# Fitting a helical minibinder to a ribbon-helix-helix protein

This site poses a mixed chemical problem: a binder must cover a strip of hydrophobic helical surface while accommodating acidic and basic side chains at its edges and an N-terminal loop alongside. The target is a bacterial ribbon-helix-helix domain-containing protein, and the binder is a 90-residue miniprotein. All structures and binding effects here are inferred by computation, and none has been observed experimentally.

Target sequence: MVKRGEIQKRSVMLSGHATSISIETEFWDILKDIAAHKGVSINYLLSEIDVGRTTNLSSAARVYVLKYLISKEQKFDN

Starting binder: MSFEDFLALMIKQLEEHEGKSNKEIKKFLKKVVKMLRKQAKKETDPSDKEYAKILADYLESRVAKSKNMGKVLKSFTRLLKKLLKPLAGQ

A model of the two together, with the target as the first chain:
Amino acid sequence: MVKRGEIQKRSVMLSGHATSISIETEFWDILKDIAAHKGVSINYLLSEIDVGRTTNLSSAARVYVLKYLISKEQKFDN
Amino acid sequence: MSFEDFLALMIKQLEEHEGKSNKEIKKFLKKVVKMLRKQAKKETDPSDKEYAKILADYLESRVAKSKNMGKVLKSFTRLLKKLLKPLAGQ
């Protein structure tokens, strides 16, 4: 049985209101790395995810990480 | 079975197909696509459901576009390991 990573709840300010995100620490670290690589704040990155989401923010952020990892695998395939 | 356990099992099966012929790997990867789509129907957590759907679509596209099934197999195995790592807190 695979042990689940630790989920932490964080409060973030998006579009002028406080929003809660509960996500595994390693997913959060990946989101921070993506934001840094893009030259934007994590709040900016999360606000973009929030605008386009069809699920709760935590779920949408986890899906965003998946899509990012897929794009990196395609480049690795060179 | 949790989604994490499903992924771990799939990684094991993918690794068991390393070194097989292009034809055998292609057949197996098509089966993996079907397994992912079936799992997506079972999942109740929205992100897990979407993960299974996206992974299935991605793998199906790679199988259709690539000549080298061994490379597709290794690349997909690596992707699943990268996903399992944050889910398992590694």

In the starting model, binder helix 3 lays Tyr51, Ile54 and Leu55 around target Leu66. Helix 4 sets Leu79 against target Leu69 and Ile70, surrounds target Glu73 with polar side chains, and ends near target Phe27. Helix 1 meets the target's N-terminal loop. Each mutant is made from the running best and compared with it, and every mutation is in the binder.

## Helices 3 and 4 on the target's helical face

S47L, compared with the starting design, is predicted to roughly preserve affinity. Binder Ser47, in helix 3, lies against target Ser59 and hydrogen-bonds to target Arg62. Leucine still touches the arginine but gives up the hydrogen bond and the serine contact, so these appear dispensable here. The mutation is not kept.

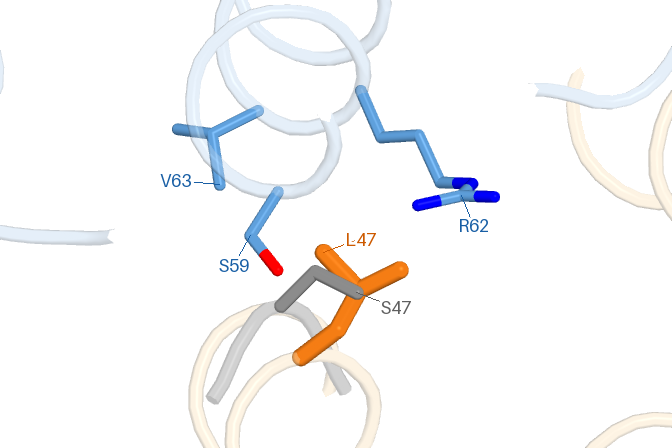
S47L near target Ser59, Arg62 and Val63, with the old side chain gray, the new one orange and target residues blue. Throughout, dashed lines are the polar contacts of just the one model drawn; only those that persist from model to model count as bonds in the text.

S75K in the binder produces looser predicted binding. Ser75, in helix 4, hydrogen-bonds to target Glu73, whereas lysine only grazes target Glu73 and Asp77. A complementary charge that forms no steady pairing seems a poor exchange for a short, well-placed hydroxyl. Serine stays.

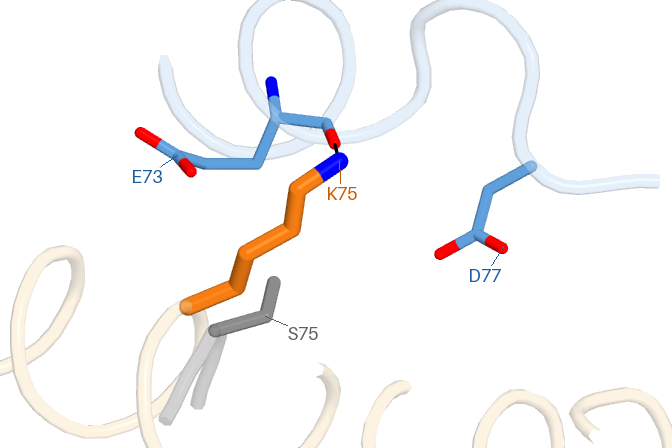
S75K beside target Glu73 and Asp77.

All told, the Y51V mutant is expected to bind more weakly. Binder Tyr51 nestles among target Phe27, Arg62, Val63 and Leu66 and hydrogen-bonds to the backbone of that arginine. Valine reaches only target Leu66, and some helix 1 contacts also disappear. It is probably too short to fill the space the ring occupies, and it is set aside.

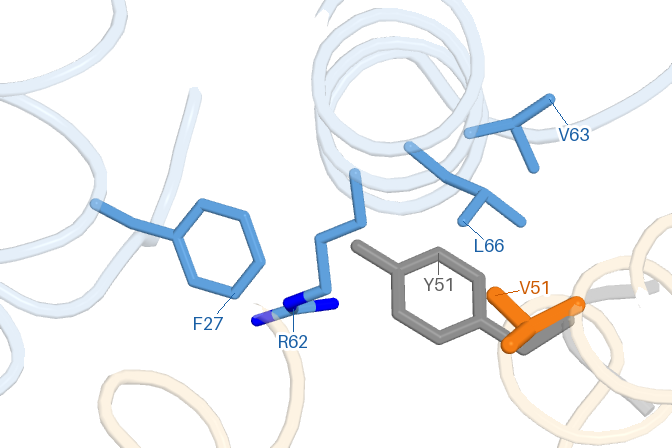
Y51V among target Phe27, Arg62, Val63 and Leu66.

The computed consequence of R78Q is weakened binding. Binder Arg78, in helix 4, forms a salt bridge with target Glu73 and rests against target Phe76. The shorter, neutral glutamine holds no lasting contact with the target, and binder Glu4 also loses its salt bridge to target Arg4. Both the reach and the charge of binder Arg78 may matter, and it is retained.

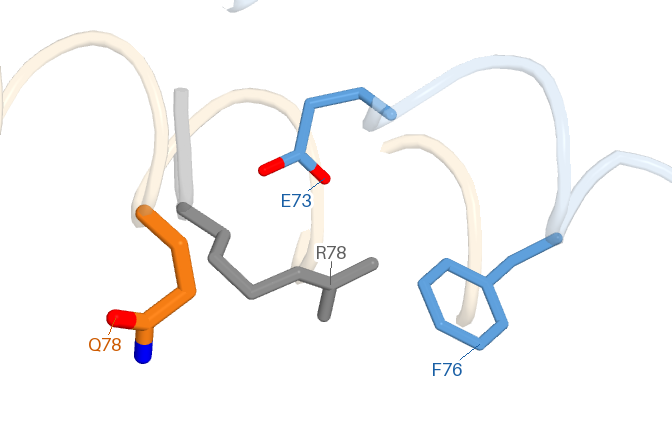
R78Q with target Glu73 and Phe76.

When S47E is modeled, the complex is destabilized. Glutamate hydrogen-bonds to target Ser59 and forms a salt bridge with target Arg62, so the local contacts do not explain the result. Elsewhere, binder Leu55 leaves target Leu66 and binder Pro86 leaves target Ile30, suggesting that the new pairing may come at the cost of hydrophobic packing. The starting design remains the running best.

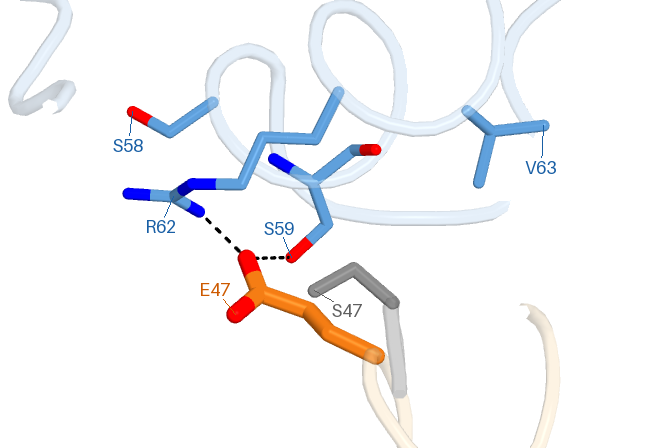
S47E near target Ser58, Ser59, Arg62 and Val63.

## The C-terminal stretch of helix 4

After P86L, the binder is predicted to bind more tightly. Leucine touches target Glu26, Phe27 and Ile30, just as proline does, and binder Ser75 gains a hydrogen bond to target Asp77. Leucine may fit this largely hydrophobic patch better, and its backbone NH, which proline lacks, may steady the helix. This mutant becomes the running best.

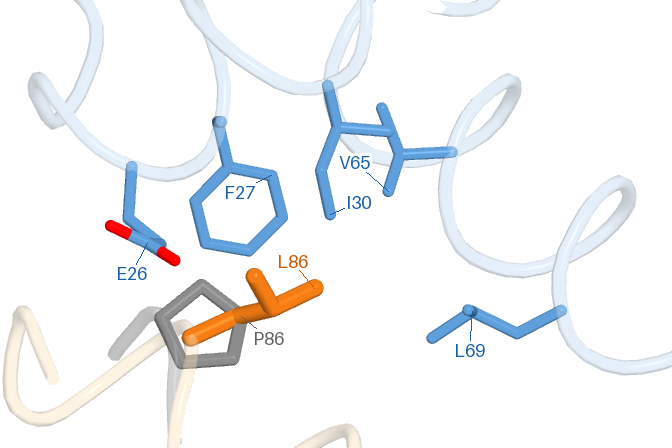
P86L with target Glu26, Phe27, Ile30, Val65 and Leu69.

A88S, compared with the running best, is predicted to leave affinity about the same. Alanine and serine both merely brush the target loop from Val2 to Gly5, and the added hydroxyl finds no steady partner there. Alanine stays.

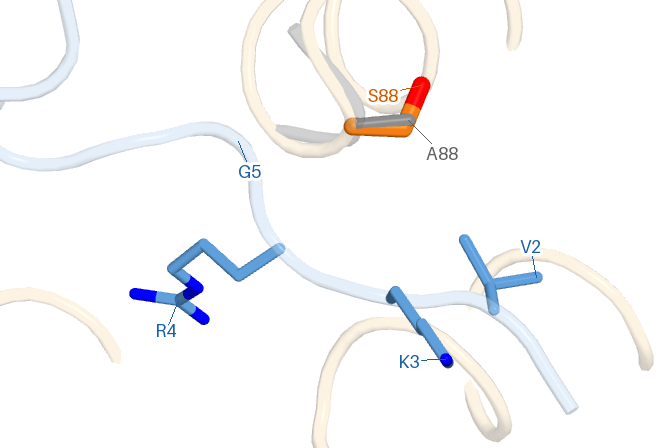
A88S beside target Val2, Lys3, Arg4 and Gly5.

L86W produces looser modeled binding than the running best. Tryptophan keeps leucine's contacts and extends to target Val65 and Leu69. However, binder Ser75 loses its hydrogen bonds to target Glu73 and Asp77, and binder Arg78 no longer lies against that glutamate. The bulky ring may shift helix 4 enough to disturb these interactions. Leucine is carried forward.

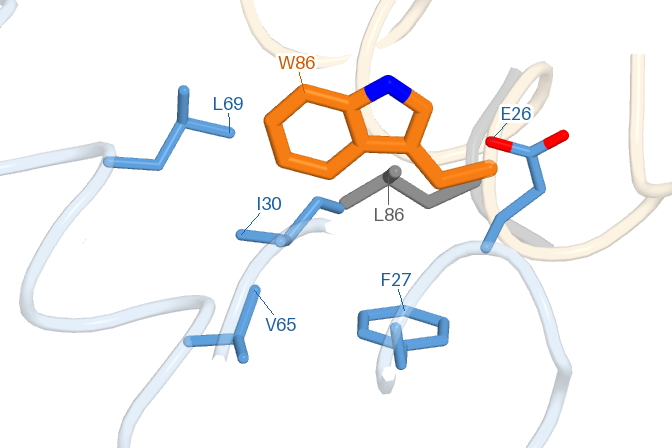
L86W with target Glu26, Phe27, Ile30, Val65 and Leu69.

All told, the double mutant L83W and L87D is predicted to bind far more weakly. Binder Leu83 has only glancing contacts in the running best, and tryptophan settles against target Leu66. Binder Leu87 covers target Phe27 and makes a backbone-to-backbone hydrogen bond with target Gly5, while aspartate maintains neither. A carboxylate at a hydrophobic contact is a plausible cause, but the two mutations cannot be judged separately. Both are discarded.

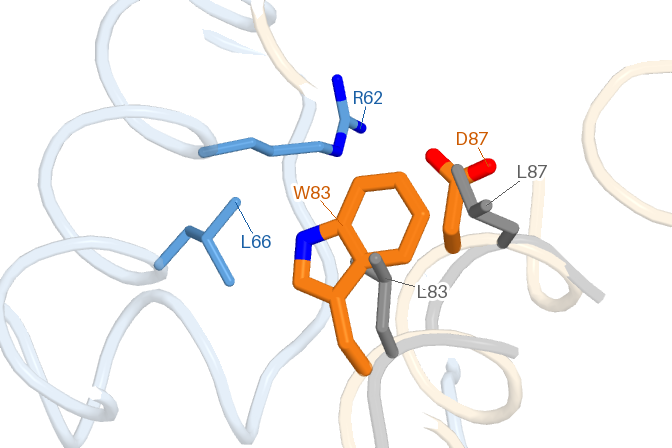
L83W and L87D near target Arg62 and Leu66, with the old binder laid onto the new pose.

## Helix 1 and the middle of the interface

The predicted consequence of E4Y is weakened binding. Binder Glu4 lies against target Val2 and Arg4 and forms a salt bridge with the latter. Tyrosine touches the same residues but substitutes a hydrogen bond for the salt bridge. This mutant alone cannot distinguish the cost of losing a charge from that of adding a ring. Glutamate stays.

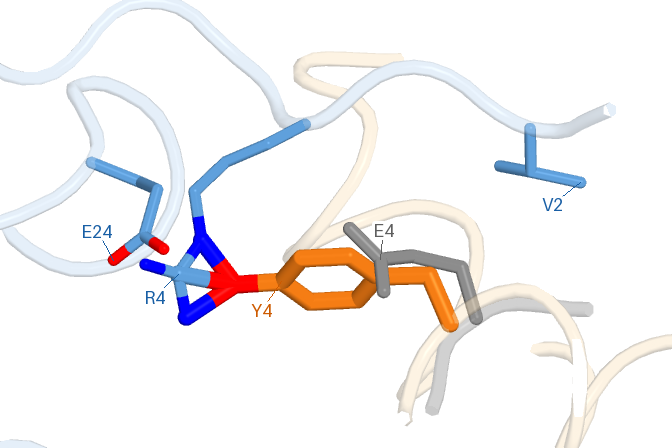
E4Y near target Val2, Arg4 and Glu24.

When Y51F is modeled, the complex is stabilized. Phenylalanine keeps the ring contacts with target Phe27, Arg62, Val63 and Leu66 while dropping the hydrogen bond to the target backbone, and binder Lys82 comes to rest against target Leu69. Read alongside Y51V, this suggests that the ring is what counts, and that the hydroxyl may not repay the cost of leaving water. Y51F joins P86L in the running best.

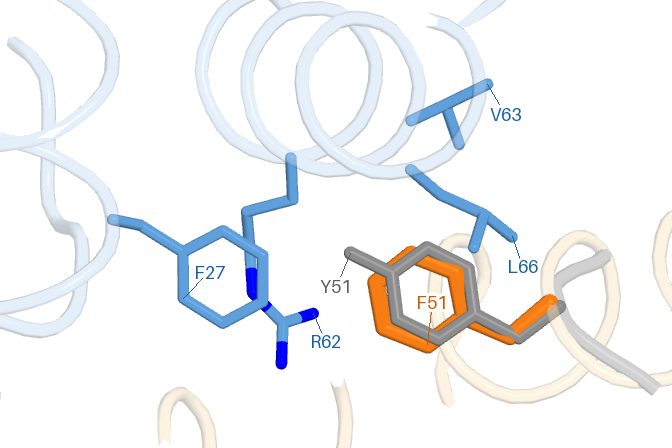
Y51F among target Phe27, Arg62, Val63 and Leu66.

After E4I and E50Q together, the binder is expected to bind much as before. Binder Ile4 stays against target Val2 and Arg4 without a salt bridge, and Gln50 in helix 3 touches target Val63 as glutamate does. Neither negative charge appears essential, although offsetting effects are possible. The running best is unchanged.

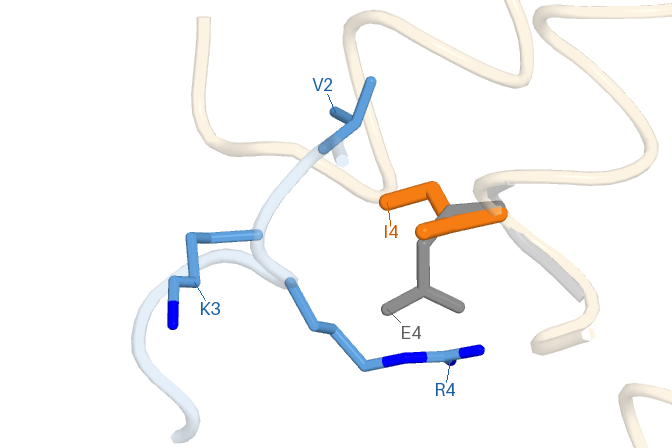
E4I beside target Val2, Lys3 and Arg4.

The pair F3Q and D5I, compared with the running best, is predicted to reduce affinity sharply. Binder Asp5 contacts target Met1 and hydrogen-bonds to the backbone of target Val2, while binder Phe3 only skims target Arg4. Neither replacement holds a steady target contact, and binder Asp48 loses a salt bridge to target Arg4. The lost hydrogen bond may matter, or the phenylalanine may support the binder's own fold. Neither mutation is isolated, and neither is kept.

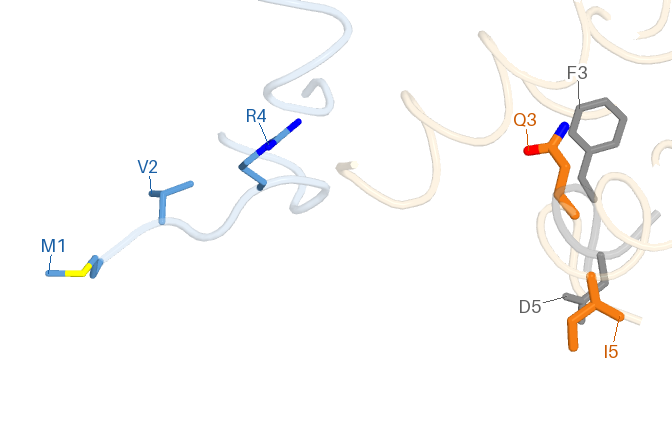
F3Q and D5I near target Met1, Val2 and Arg4.

E4Y, now in the binder carrying Phe51, produces far looser predicted binding. Tyrosine again trades the salt bridge to target Arg4 for a hydrogen bond. This time binder Asp5 also parts from target Met1, and binder Leu87 from target Arg4. Since uncharged isoleucine is tolerated alongside E50Q, the ring's bulk or shape is a likelier problem than the missing charge. The mutant is dropped.

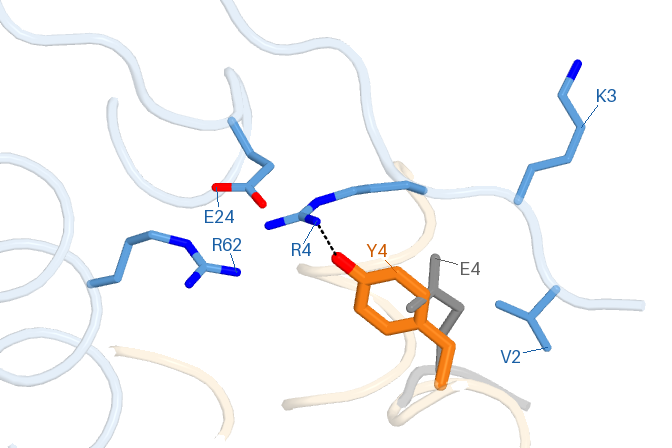
E4Y with target Val2, Lys3, Arg4, Glu24 and Arg62.

## Around the target's N-terminal loop and Leu66

All told, the A88Y mutant is computed to bind more weakly. Where alanine hardly reaches the target loop, tyrosine leans on target Lys3 and Arg4. That arginine gains a salt bridge with binder Asp45 but loses the one with binder Glu4, and helix 1 loses packing against target Met1 and Val2. The ring seems to rearrange the loop's existing contacts, and it is not kept.

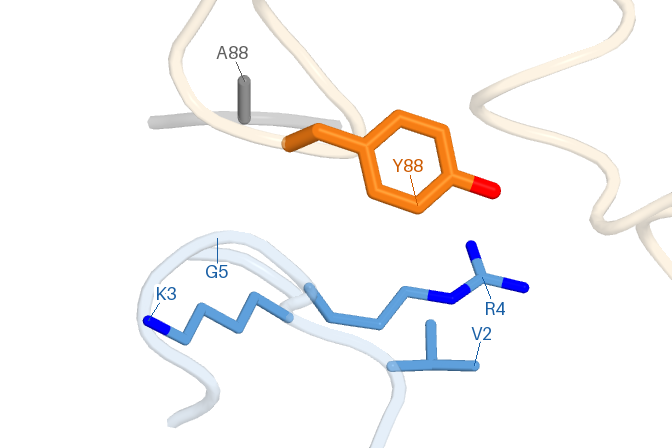
A88Y beside target Val2, Lys3, Arg4 and Gly5.

The modeled consequence of L55Y is greatly weakened binding. Binder Leu55 touches target Leu66, and tyrosine adds target Ile70. Along helix 4, Leu83 gains contact with target Leu66, while Lys82 leaves target Leu69 and Leu87 leaves target Arg4. These exchanges do not explain so large a drop, though the ring may crowd the binder's helices. Leucine stays.

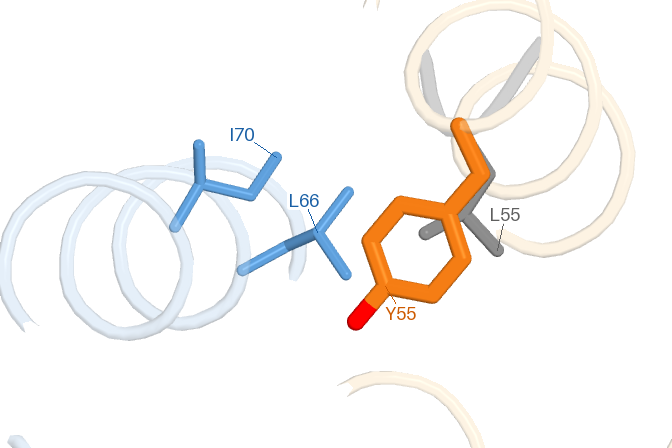
L55Y against target Leu66 and Ile70.

When E4I is modeled alone, the complex is essentially unaffected. Isoleucine retains the contacts with target Val2 and Arg4, though the salt bridge goes and binder Leu87 moves off that arginine. This supports the inference that binder position 4 can do without its charge. The running best keeps glutamate.

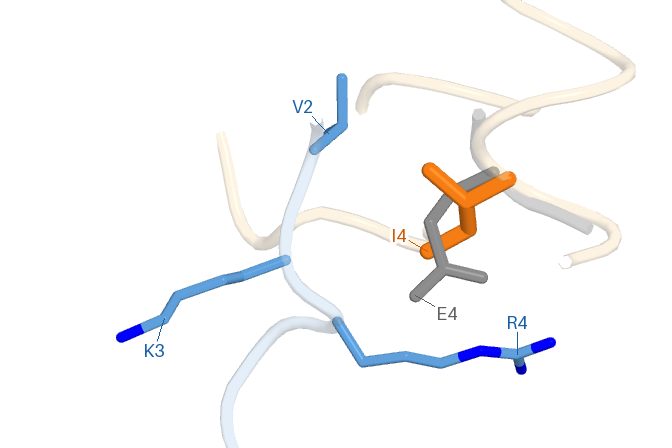
E4I near target Val2, Lys3 and Arg4.

After A88N, the binder is predicted to bind more loosely. Asparagine makes firmer contact with target Val2 than alanine does, while binder Lys82 loses target Leu69. With serine tolerated and both asparagine and tyrosine disfavored, this position seems to suit only small side chains. Alanine is retained.

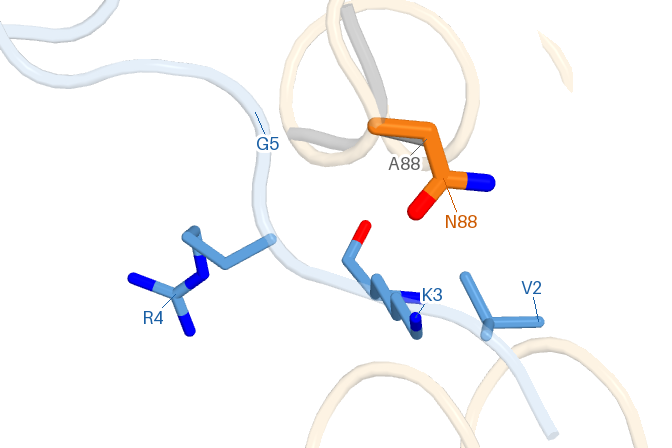
A88N beside target Val2, Lys3, Arg4 and Gly5.

The pair S47T and L87M, compared with the running best, is predicted to enhance affinity. Binder Thr47 keeps serine's hydrogen bond to target Arg62 and adds one to target Ser59. Binder Met87 preserves the contact with target Phe27 and the backbone hydrogen bond with target Gly5, but no longer rests on target Arg4. Elsewhere, binder Ile54, Leu83 and Leu84 gain contacts with target Val63, Leu66 and Val2, respectively, while binder Lys82 leaves target Leu69. The hydrophobic surfaces may be seated more closely, but neither mutation can be credited alone. Both are kept.

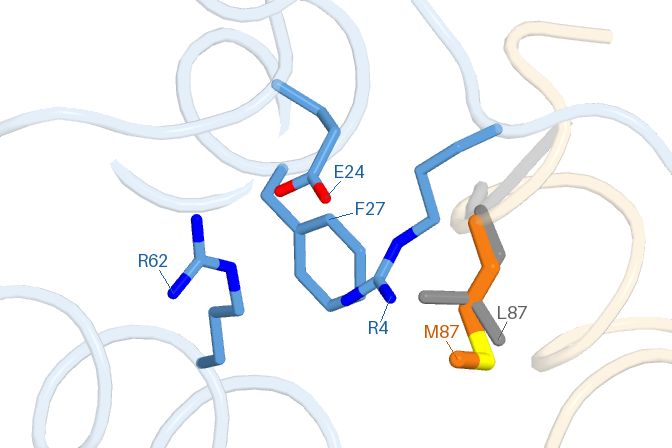
L87M with target Arg4, Glu24, Phe27 and Arg62.

## The whole interface

The best design overall carries S47T, Y51F, P86L and L87M. It is predicted to bind far better than the starting design, and its interface is modeled with confidence.

Final binder: MSFEDFLALMIKQLEEHEGKSNKEIKKFLKKVVKMLRKQAKKETDPTDKEFAKILADYLESRVAKSKNMGKVLKSFTRLLKKLLKLMAGQ

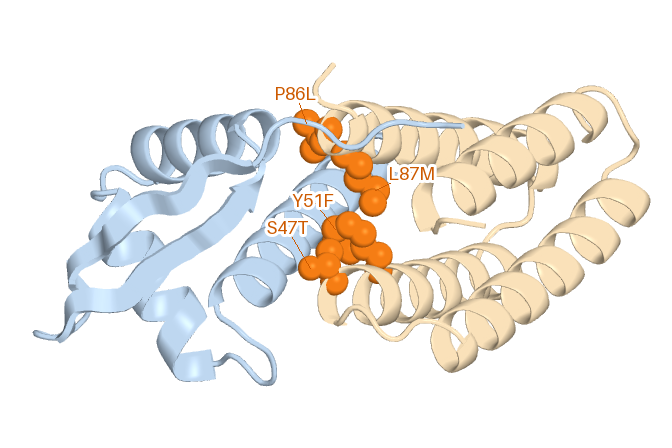
The whole final complex, with the target pale blue, the binder pale orange and the side chains that differ from the start as orange spheres.

The predictions favor a hydrophobic center built from side chains of the proper size. Binder position 51 does best with phenylalanine, set among target Phe27, Arg62, Val63 and Leu66. Leucine is preferred at binder positions 55 and 86, with Ile54, Leu79 and Leu83 completing the modeled surface. Binder position 87 suits leucine or methionine against target Phe27, with its backbone bonded to target Gly5.

At the edges, the predictions favor keeping binder Ser75 and Arg78 facing target Glu73. Threonine at binder position 47, tested only with Met87, supplies a short hydrogen-bonding side chain for target Ser59 and Arg62. Along the target's N-terminal loop, the favored binder keeps Phe3 and Asp5, has glutamate or isoleucine at position 4, and has alanine or serine at 88.

The changes to avoid in the binder are tyrosine at 4, 55 or 88, tryptophan at 86, asparagine at 88, valine at 51, glutamine at 78, and the pairs L83W with L87D and F3Q with D5I. Charges that merely look complementary, such as glutamate at 47 or lysine at 75, are also disfavored. Against this target, a side chain that gains a contact while displacing others often lowers predicted affinity.